# Side-chain swaps in a minibinder against oligoribonuclease

The target was oligoribonuclease: MMNKKDNLVWMDLEFTGLSDDQVIIETACIITDKNLEILEEGPNLIIHRSQEELDRIEAWPLKVHTESGLLEKVKKSKIKISEAEKINIDFISKWVEKKEGLLCGNSIHIDRKYIRKEMPVLDDYLHYRMIDVSSFKEVIKRWFKPIKNEPQKQNTHLALDDIKESIEELRWYKENYFKL

The starting minibinder was: RRDMLDEASPADLVAWAADIADRGTGTPDLISELYAFLVRAAAGENPDASPELQEEAGRVADQKFRRFFEQ

A model of the two together, with the target as the first chain:
């Protein structure tokens, strides 16, 4: 019988920017077990925003999301933020109990900030602690000489691919820097 | 979204910083990070920034950002 208690909730979000008036435009989620094996790839949701909300997009996100085509998909999407929240909770609750799933990713506290603001029911469903892969990167960088043979990141800004890269990054640290 | 500040080119960061300064809506942390970048670029500490971009970074820092920290 699988122990849901140790399952990990991996998420990556795309935003219109990093200021307080900016909004979520994409969510993606993957569930792994404690050994970082993917249990299920979850929904990749593109969230509709009004033109007024999109008019506030910051300059660098505007360039990135225009070039990727994400902004056109946002305009065409019929999924509201509250619906995206419910879909994500329905998926996550298959794999973790309330308050037990740790949110995981790179610099994941940034994602958590917007989840708390715009998806507070999801925020309440997740455990308050997080696994931030960037923290492991910073610890390893300080304790060890330059990392050799670290997998190259594509930085595609495709949310599911970015999640998989975060999982692979943590797996690489597990295999190369931890004695298990 | 991963590490947007680390992956933007110097030119994209200067443009983003000018945008944030013009709107005045950035968080204190974002403003501080962008200002630190502008000052270092203007001082020639970013090898990827052309002399022309270094001058623009200095203008944005002095004309658009400095007053945020005095208020």
């Amino acid at each position: 019988m699988m122990n849901k208690k140790d399952n990990l909730v991996w998420m990556d979000l795309e935003f219109t920017g990093l200021s307080d008036d900016q909004v979520i435009i994409e969510t993606a989620c993957i569930i792994t077990d404690k050994n970082l094996e993917i249990l299920e790839e979850g929904p990749n949701l593109i969230i509709h925003r009004s033109q007024e909300e999109l008019d506030r997009i910051e300059a660098w996100p505007l360039k990135v999301h225009t070039e990727s085509g994400l902004l056109e998909k946002v305009k065409k999407s019929k999924i509201k933020i509250s619906e995206a929240e419910k879909i994500n909770i329905d998926f996550i609750s298959k794999w973790v109990e309330k308050k037990e799933g740790l949110l995981c990713g790179n610099s994941i506290h940034i994602d958590r900030k917007y989840i708390r603001k715009e998806m507070p029911v999801l925020d309440d469903y997740l455990h308050y602690r997080m696994i931030d892969v960037s923290s492991f990167k910073e610890v390893i960088k300080r304790w060890f000489k330059p990392i050799k043979n670290e997998p190259q990141k594509q930085n595609t800004h495709l949310a599911l691919d970015d999640i998989k890269e975060s999982i692979e990054e943590l797996r690489w640290y597990k295999e190369n820097y931890f004695k298990l | 979204r991963r590490d947007m500040l680390d992956e933007a080119s110097p030119a994209d960061l200067v443009a983003w910083a000018a945008d944030i300064a013009d709107r005045g809506t950035g968080t204190p942390d974002l403003i501080s990070e962008l200002y630190a970048f502008l000052v270092r670029a203007a001082a020639g500490e970013n090898p990827d920034a052309s002399p022309e971009l270094q001058e623009e970074a200095g203008r944005v820092a002095d004309q658009k950002f400095r007053r945020f920290f005095e208020q």

Every structure and outcome described here was computed, and none was measured.

## Helix 1 and its neighbours

The first step combined the binder swaps E7→K, I20→Q, R23→D and L30→H, and predicted binding got far worse. In the starting design, E7 had hydrogen-bonded to target N155, I20 had rested against target E58, R23 had bonded to the backbone of target R56 and I57, and L30 had covered target L18. The variant could not be placed reliably, so its contacts were unknown. An aspartate at position 23 would lack arginine's reach and hydrogen-bond donors, but no single swap could be blamed.

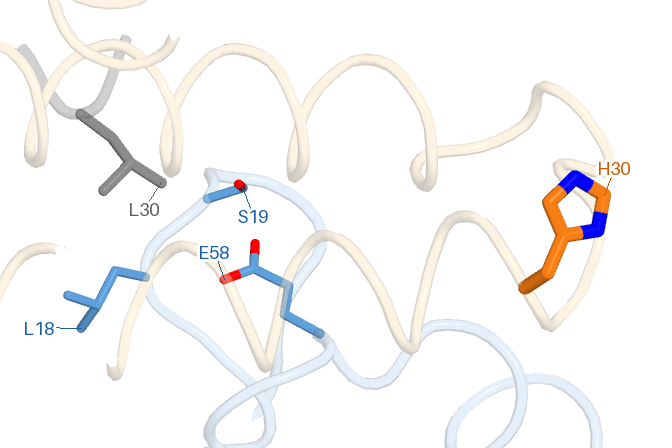
L30→H near target L18, S19 and E58, overlaid on the earlier pose, with the old side chain gray, the new one orange and target residues blue. Dashes in these pictures mark polar contacts in a single prediction; the text follows the consensus of the predictions, so the two can differ.

Predicted affinity after D12→R and I20→F was greatly reduced from that of the starting design. Binder D12 had lain against target W60 and formed a salt bridge with target K63, while I20 had met target E58. No dependable pose emerged. Arginine may have been repelled by the lysine, or phenylalanine may have been too bulky for its site.

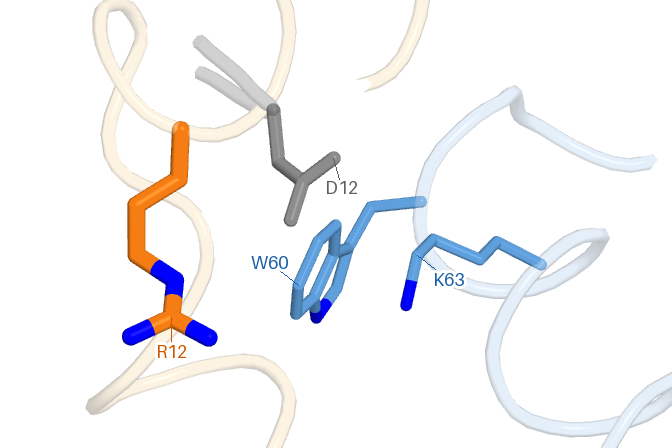
Binder D12→R beside target W60 and K63.

Judged against the starting design, the variant with R2→K, D3→T, W16→Y and L30→Y had a far looser modelled hold. R2 had hydrogen-bonded to target N106 and S166 and paired with target E169, and D3 had bonded to target S107. W16 had spread across target L18, E58, W60 and P61, with L30 also meeting L18. The new arrangement was uncertain, although a tyrosine would plausibly cover less of that surface than tryptophan did.

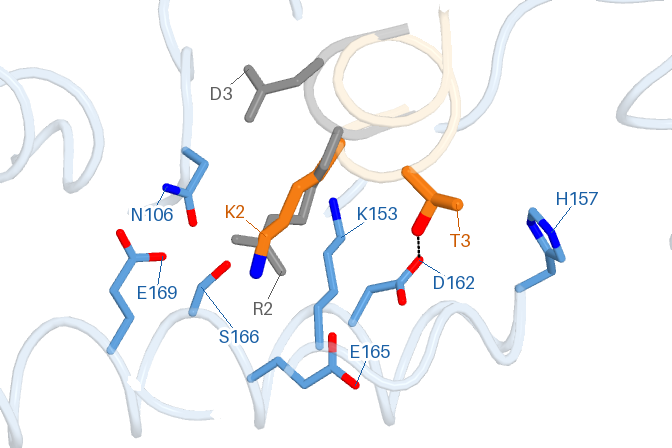
R2→K and D3→T among target residues including N106, K153, S166 and E169.

## The binder's N-terminus

With R1→K and Q63→E, computed binding moved upward, and this variant became the best design so far. Like the arginine, K1 formed a salt bridge with target D111, touched target F15 and bonded to the backbone of target N106. Its own backbone, formerly bonded to target E14, now also engaged target D12 and L13, and the neighbouring R2 gained a backbone bond to target D12. Binder position 63, in helix 3, made no lasting contact before or after. The slimmer lysine probably let the terminus seat more closely, though the swaps were not tested separately.

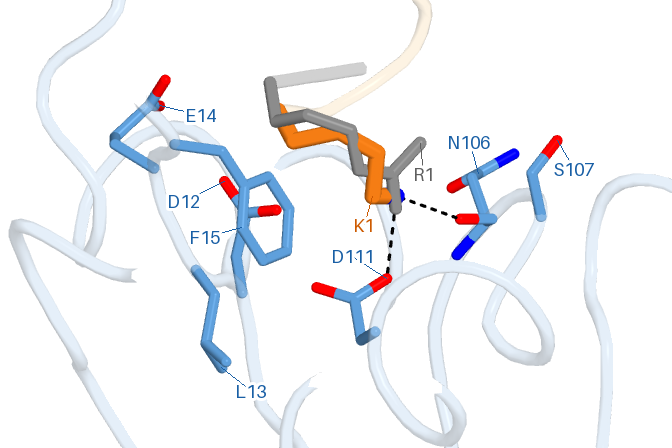
R1→K with target D12, L13, E14, F15, N106 and D111.

The next step, R2→K with T25→N, was predicted to leave binding about unchanged and was not carried forward. K2 kept the salt bridge to target E165 but lost the one to E169, along with the hydrogen bonds to target D12, N106 and S166. N25 bonded to target D21, which threonine had only grazed. Either a positive charge at position 2 was largely sufficient, or the gain at position 25 offset a loss.

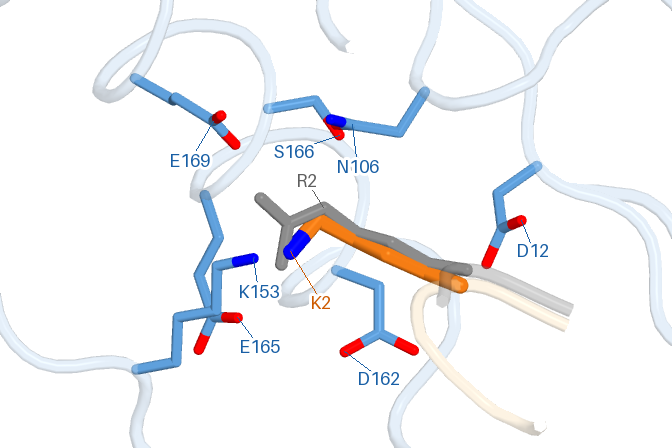
R2→K with target N106, D162, E165, S166 and E169.

When it came to K1→F and D12→N, predicted binding got worse than in the best design so far. F1 lay against target F15, G17, L18 and P61, but gave up the salt bridge to target D111 and the bonds to target D12, E14 and N106. Binder N12 stayed beside target W60 and K63 without the charge pairing. New nonpolar contact apparently did not repay the lost polar interactions.

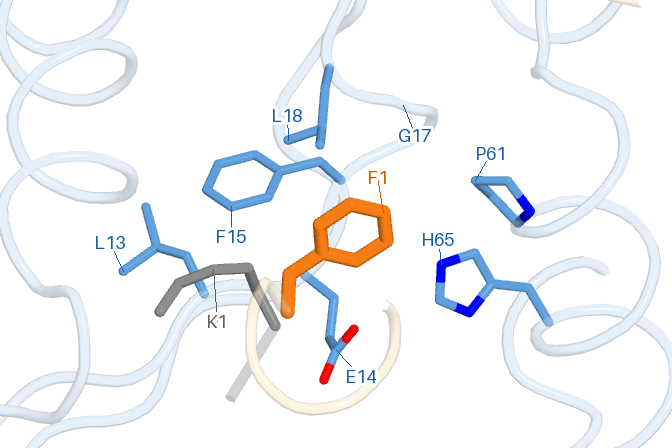
K1→F with target F15, G17, L18 and P61.

## The loop leading into helix 1

Expected affinity after D3→Y, A8→P, A15→V and W16→F was sharply reduced. In the best design so far, D3 had paired with target K153, A8 had leaned on target W60, A15 had brushed target A59, and W16 had hydrogen-bonded to target E58. The variant's position was unresolved. Tyrosine lacked the charge of D3 and phenylalanine the ring NH of W16, and either loss might have contributed.

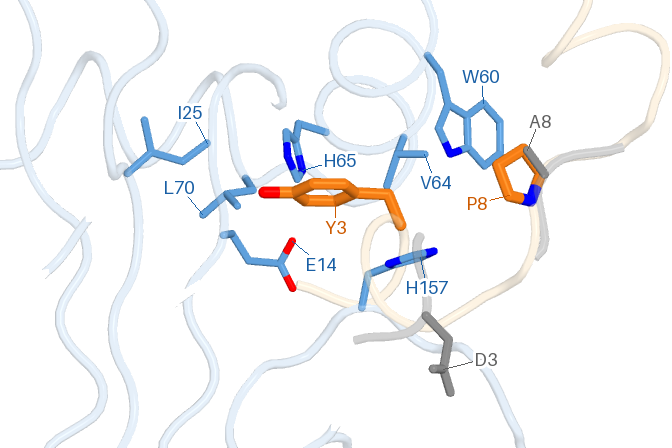
D3→Y and A8→P overlaid on the earlier pose, with target E14, W60, V64 and H65.

Against the best design so far, the variant with S9→P, A15→V, N46→L and A61→R had a firmer predicted hold, and all its swaps were carried forward. P9 settled against target W60, whereas serine had made no stable contact. V15 still only skimmed target A59, and binder L46 and R61 had no persistent target partners. Elsewhere, D3 gained hydrogen bonds to target N106, S107 and S134, while M4 lost a backbone bond to target W60. Proline may have helped by meeting the indole ring and stiffening the loop, but its share was not isolated.

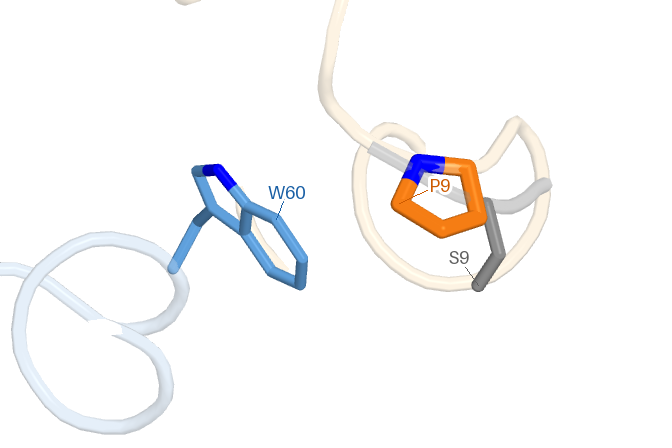
S9→P beside target W60.

After R2→Q, D3→N, L5→R and W16→M, modelled binding moved steeply downward from this new best. R2 had formed salt bridges with target E165 and E169, and D3 with target K137, while L5 and W16 had both rested on target L18. With no trustworthy pose, the cause could only be inferred: the swaps neutralised paired charges, put a charge beside a leucine and removed a broad aromatic ring.

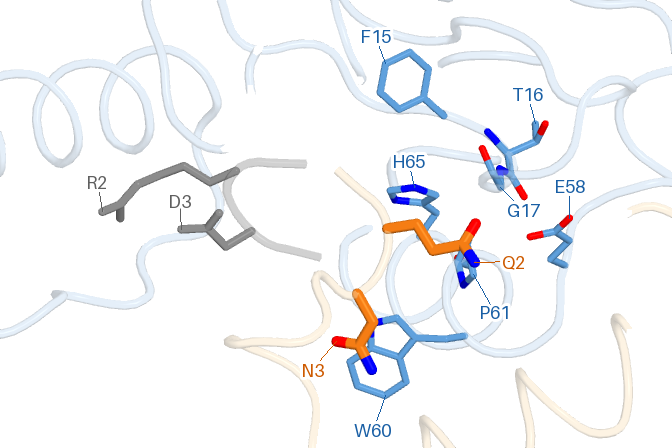
R2→Q and D3→N overlaid on the earlier pose, with target F15, E58, W60 and P61.

The pair E7→F and D19→L was predicted to weaken binding greatly. E7 had formed a salt bridge with target K153, and binder D19 had hydrogen-bonded to the backbone of target A59. The variant could not be located with confidence, but neither hydrophobic side chain could have supplied those interactions.

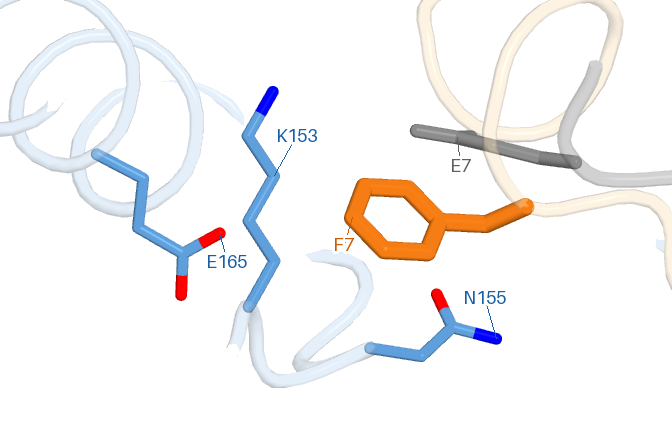
E7→F with target K153, N155 and E165.

## Around binder position 2

As for R2→Y with I20→L, computed binding got much worse. R2 had sat among the acidic target residues D162, E165 and E169, and I20 against target E58. The new contacts could not be established. Loss of the positive charge was a likely cause, although the altered branching at position 20 could also have mattered.

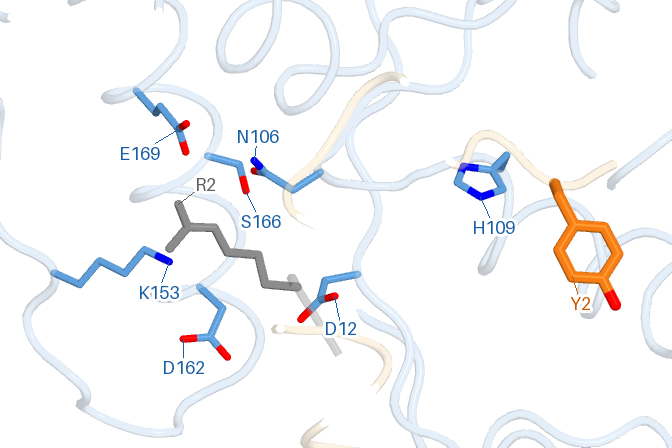
R2→Y overlaid on the earlier pose, with target N106, D162, S166 and E169.

Predicted affinity after R2→Q and L5→F was reduced. In place of arginine's network, Q2 kept only a glancing contact with target D162, and F5 scarcely reached target L18, against which leucine had nestled. The unchanged D3 also lost its links to target N106, S134 and K137, which suggested that R2 or L5 had helped hold it in position.

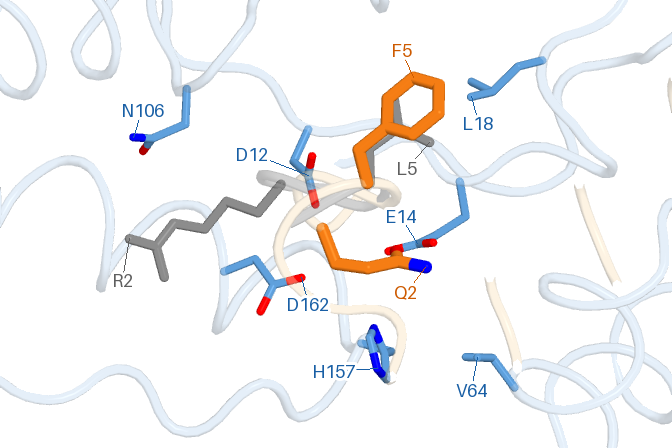
R2→Q and L5→F with target L18, N106 and D162.

Compared with the best design so far, the variant with R2→D, D3→N, A8→Y and L30→F had a far looser computed hold. D2 touched target N106 and bonded through its backbone to target S107, but the salt bridges were gone, and N3 only grazed target S107 and S134. Y8 and F30 retained the contacts with target W60 and L18, respectively. The damage therefore seemed to lie near the terminus, where an acid had replaced the partner of an acidic patch.

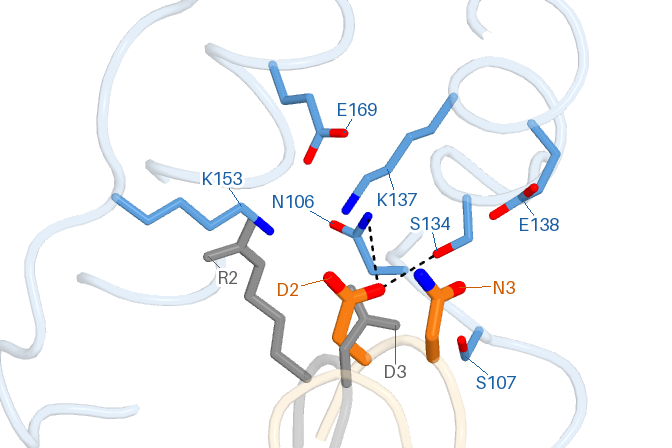
R2→D and D3→N with target N106, S107, S134, K137 and E169.

## The surface around target F15, L18 and W60

With R23→I and L30→N, predicted binding moved far downward. R23 had reached the backbone of target R56 and I57, and L30 had made a nonpolar contact with target L18. No reliable complex was obtained. Isoleucine could not donate side-chain hydrogen bonds and asparagine was a poor match for leucine, so either swap may have been costly.

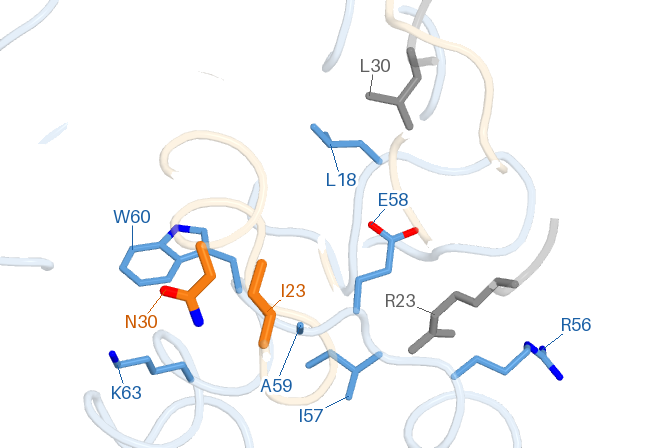
R23→I and L30→N overlaid on the earlier pose, with target L18, R56, I57 and E58.

The step combining A8→L and T27→S was predicted to weaken binding severely. L8 still met target W60, while S27 kept only a faint version of threonine's contact with target D20. Binder D3 and D6 came near the like charges of target E169 and E138, respectively. These modest changes did not readily explain so large a drop.

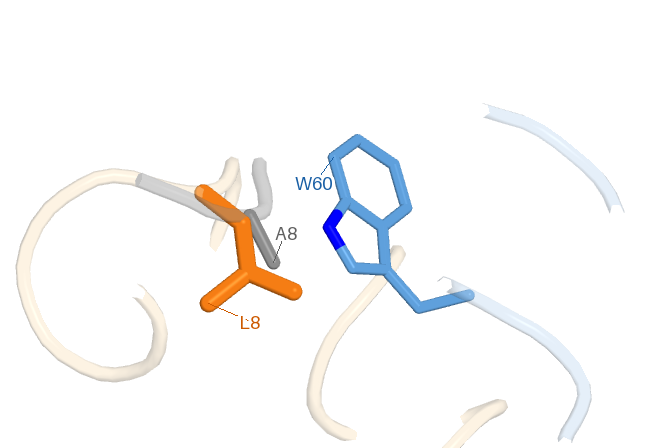
A8→L beside target W60.

In the case of K1→V and T25→S, modelled binding got worse. V1 touched target F15, I110 and D111 but made neither lysine's salt bridge nor its hydrogen bonds, and R2 lost its bonds to target D12 and N106. S25 preserved the hydrogen bond to target S19, leaving position 1 as the likelier cause.

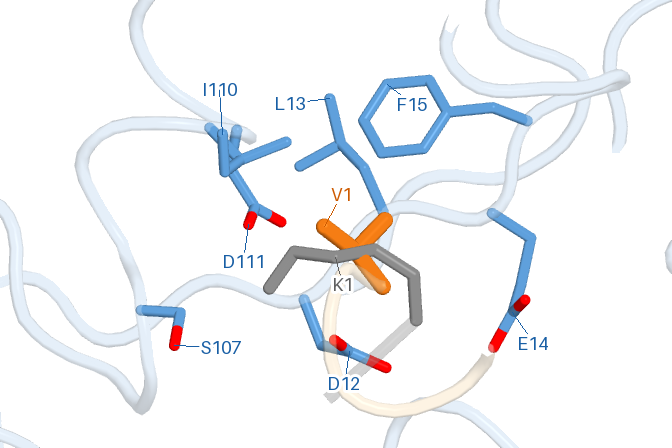
K1→V with target E14, F15, I110 and D111.

## The interface as a whole

The best design overall carried R1→K, S9→P, A15→V, N46→L, A61→R and Q63→E. It was predicted to bind far better than the start, with a confidently modelled interface.

Its sequence was: KRDMLDEAPPADLVVWAADIADRGTGTPDLISELYAFLVRAAAGELPDASPELQEEAGRVRDEKFRRFFEQ

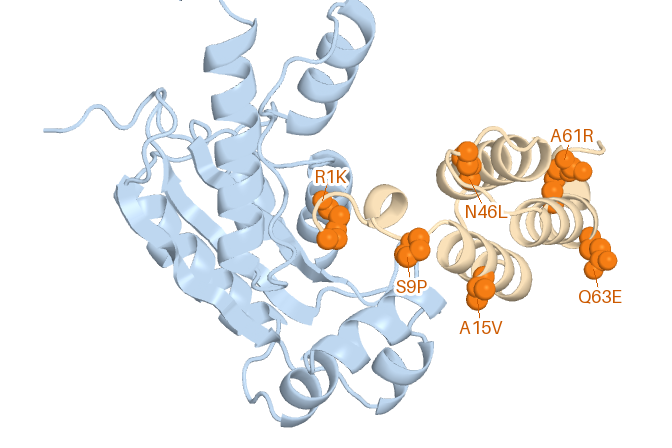
The final complex, with the target pale blue, the binder pale orange and the side chains that differ from the start as orange spheres.

The predictions favoured a charged binder N-terminus: lysine at position 1 for target D111, a positive side chain at position 2 for the patch around target E165 and E169, and aspartate at position 3 for target S107, S134 and K137. Around target W60 and L18, the favoured design presented compact A8 and P9, the broad ring of W16, and aliphatic L5 and L30. It also kept I20 against target E58, acidic E7 and D12 opposite target K153 and K63, and D19 and R23 as hydrogen-bond partners for the target backbone.

Because swaps always came in groups, these preferences remained inferences. On that footing, the predictions argued against neutralising or reversing the paired charges, shrinking W16, enlarging A8, and placing polar side chains against target L18.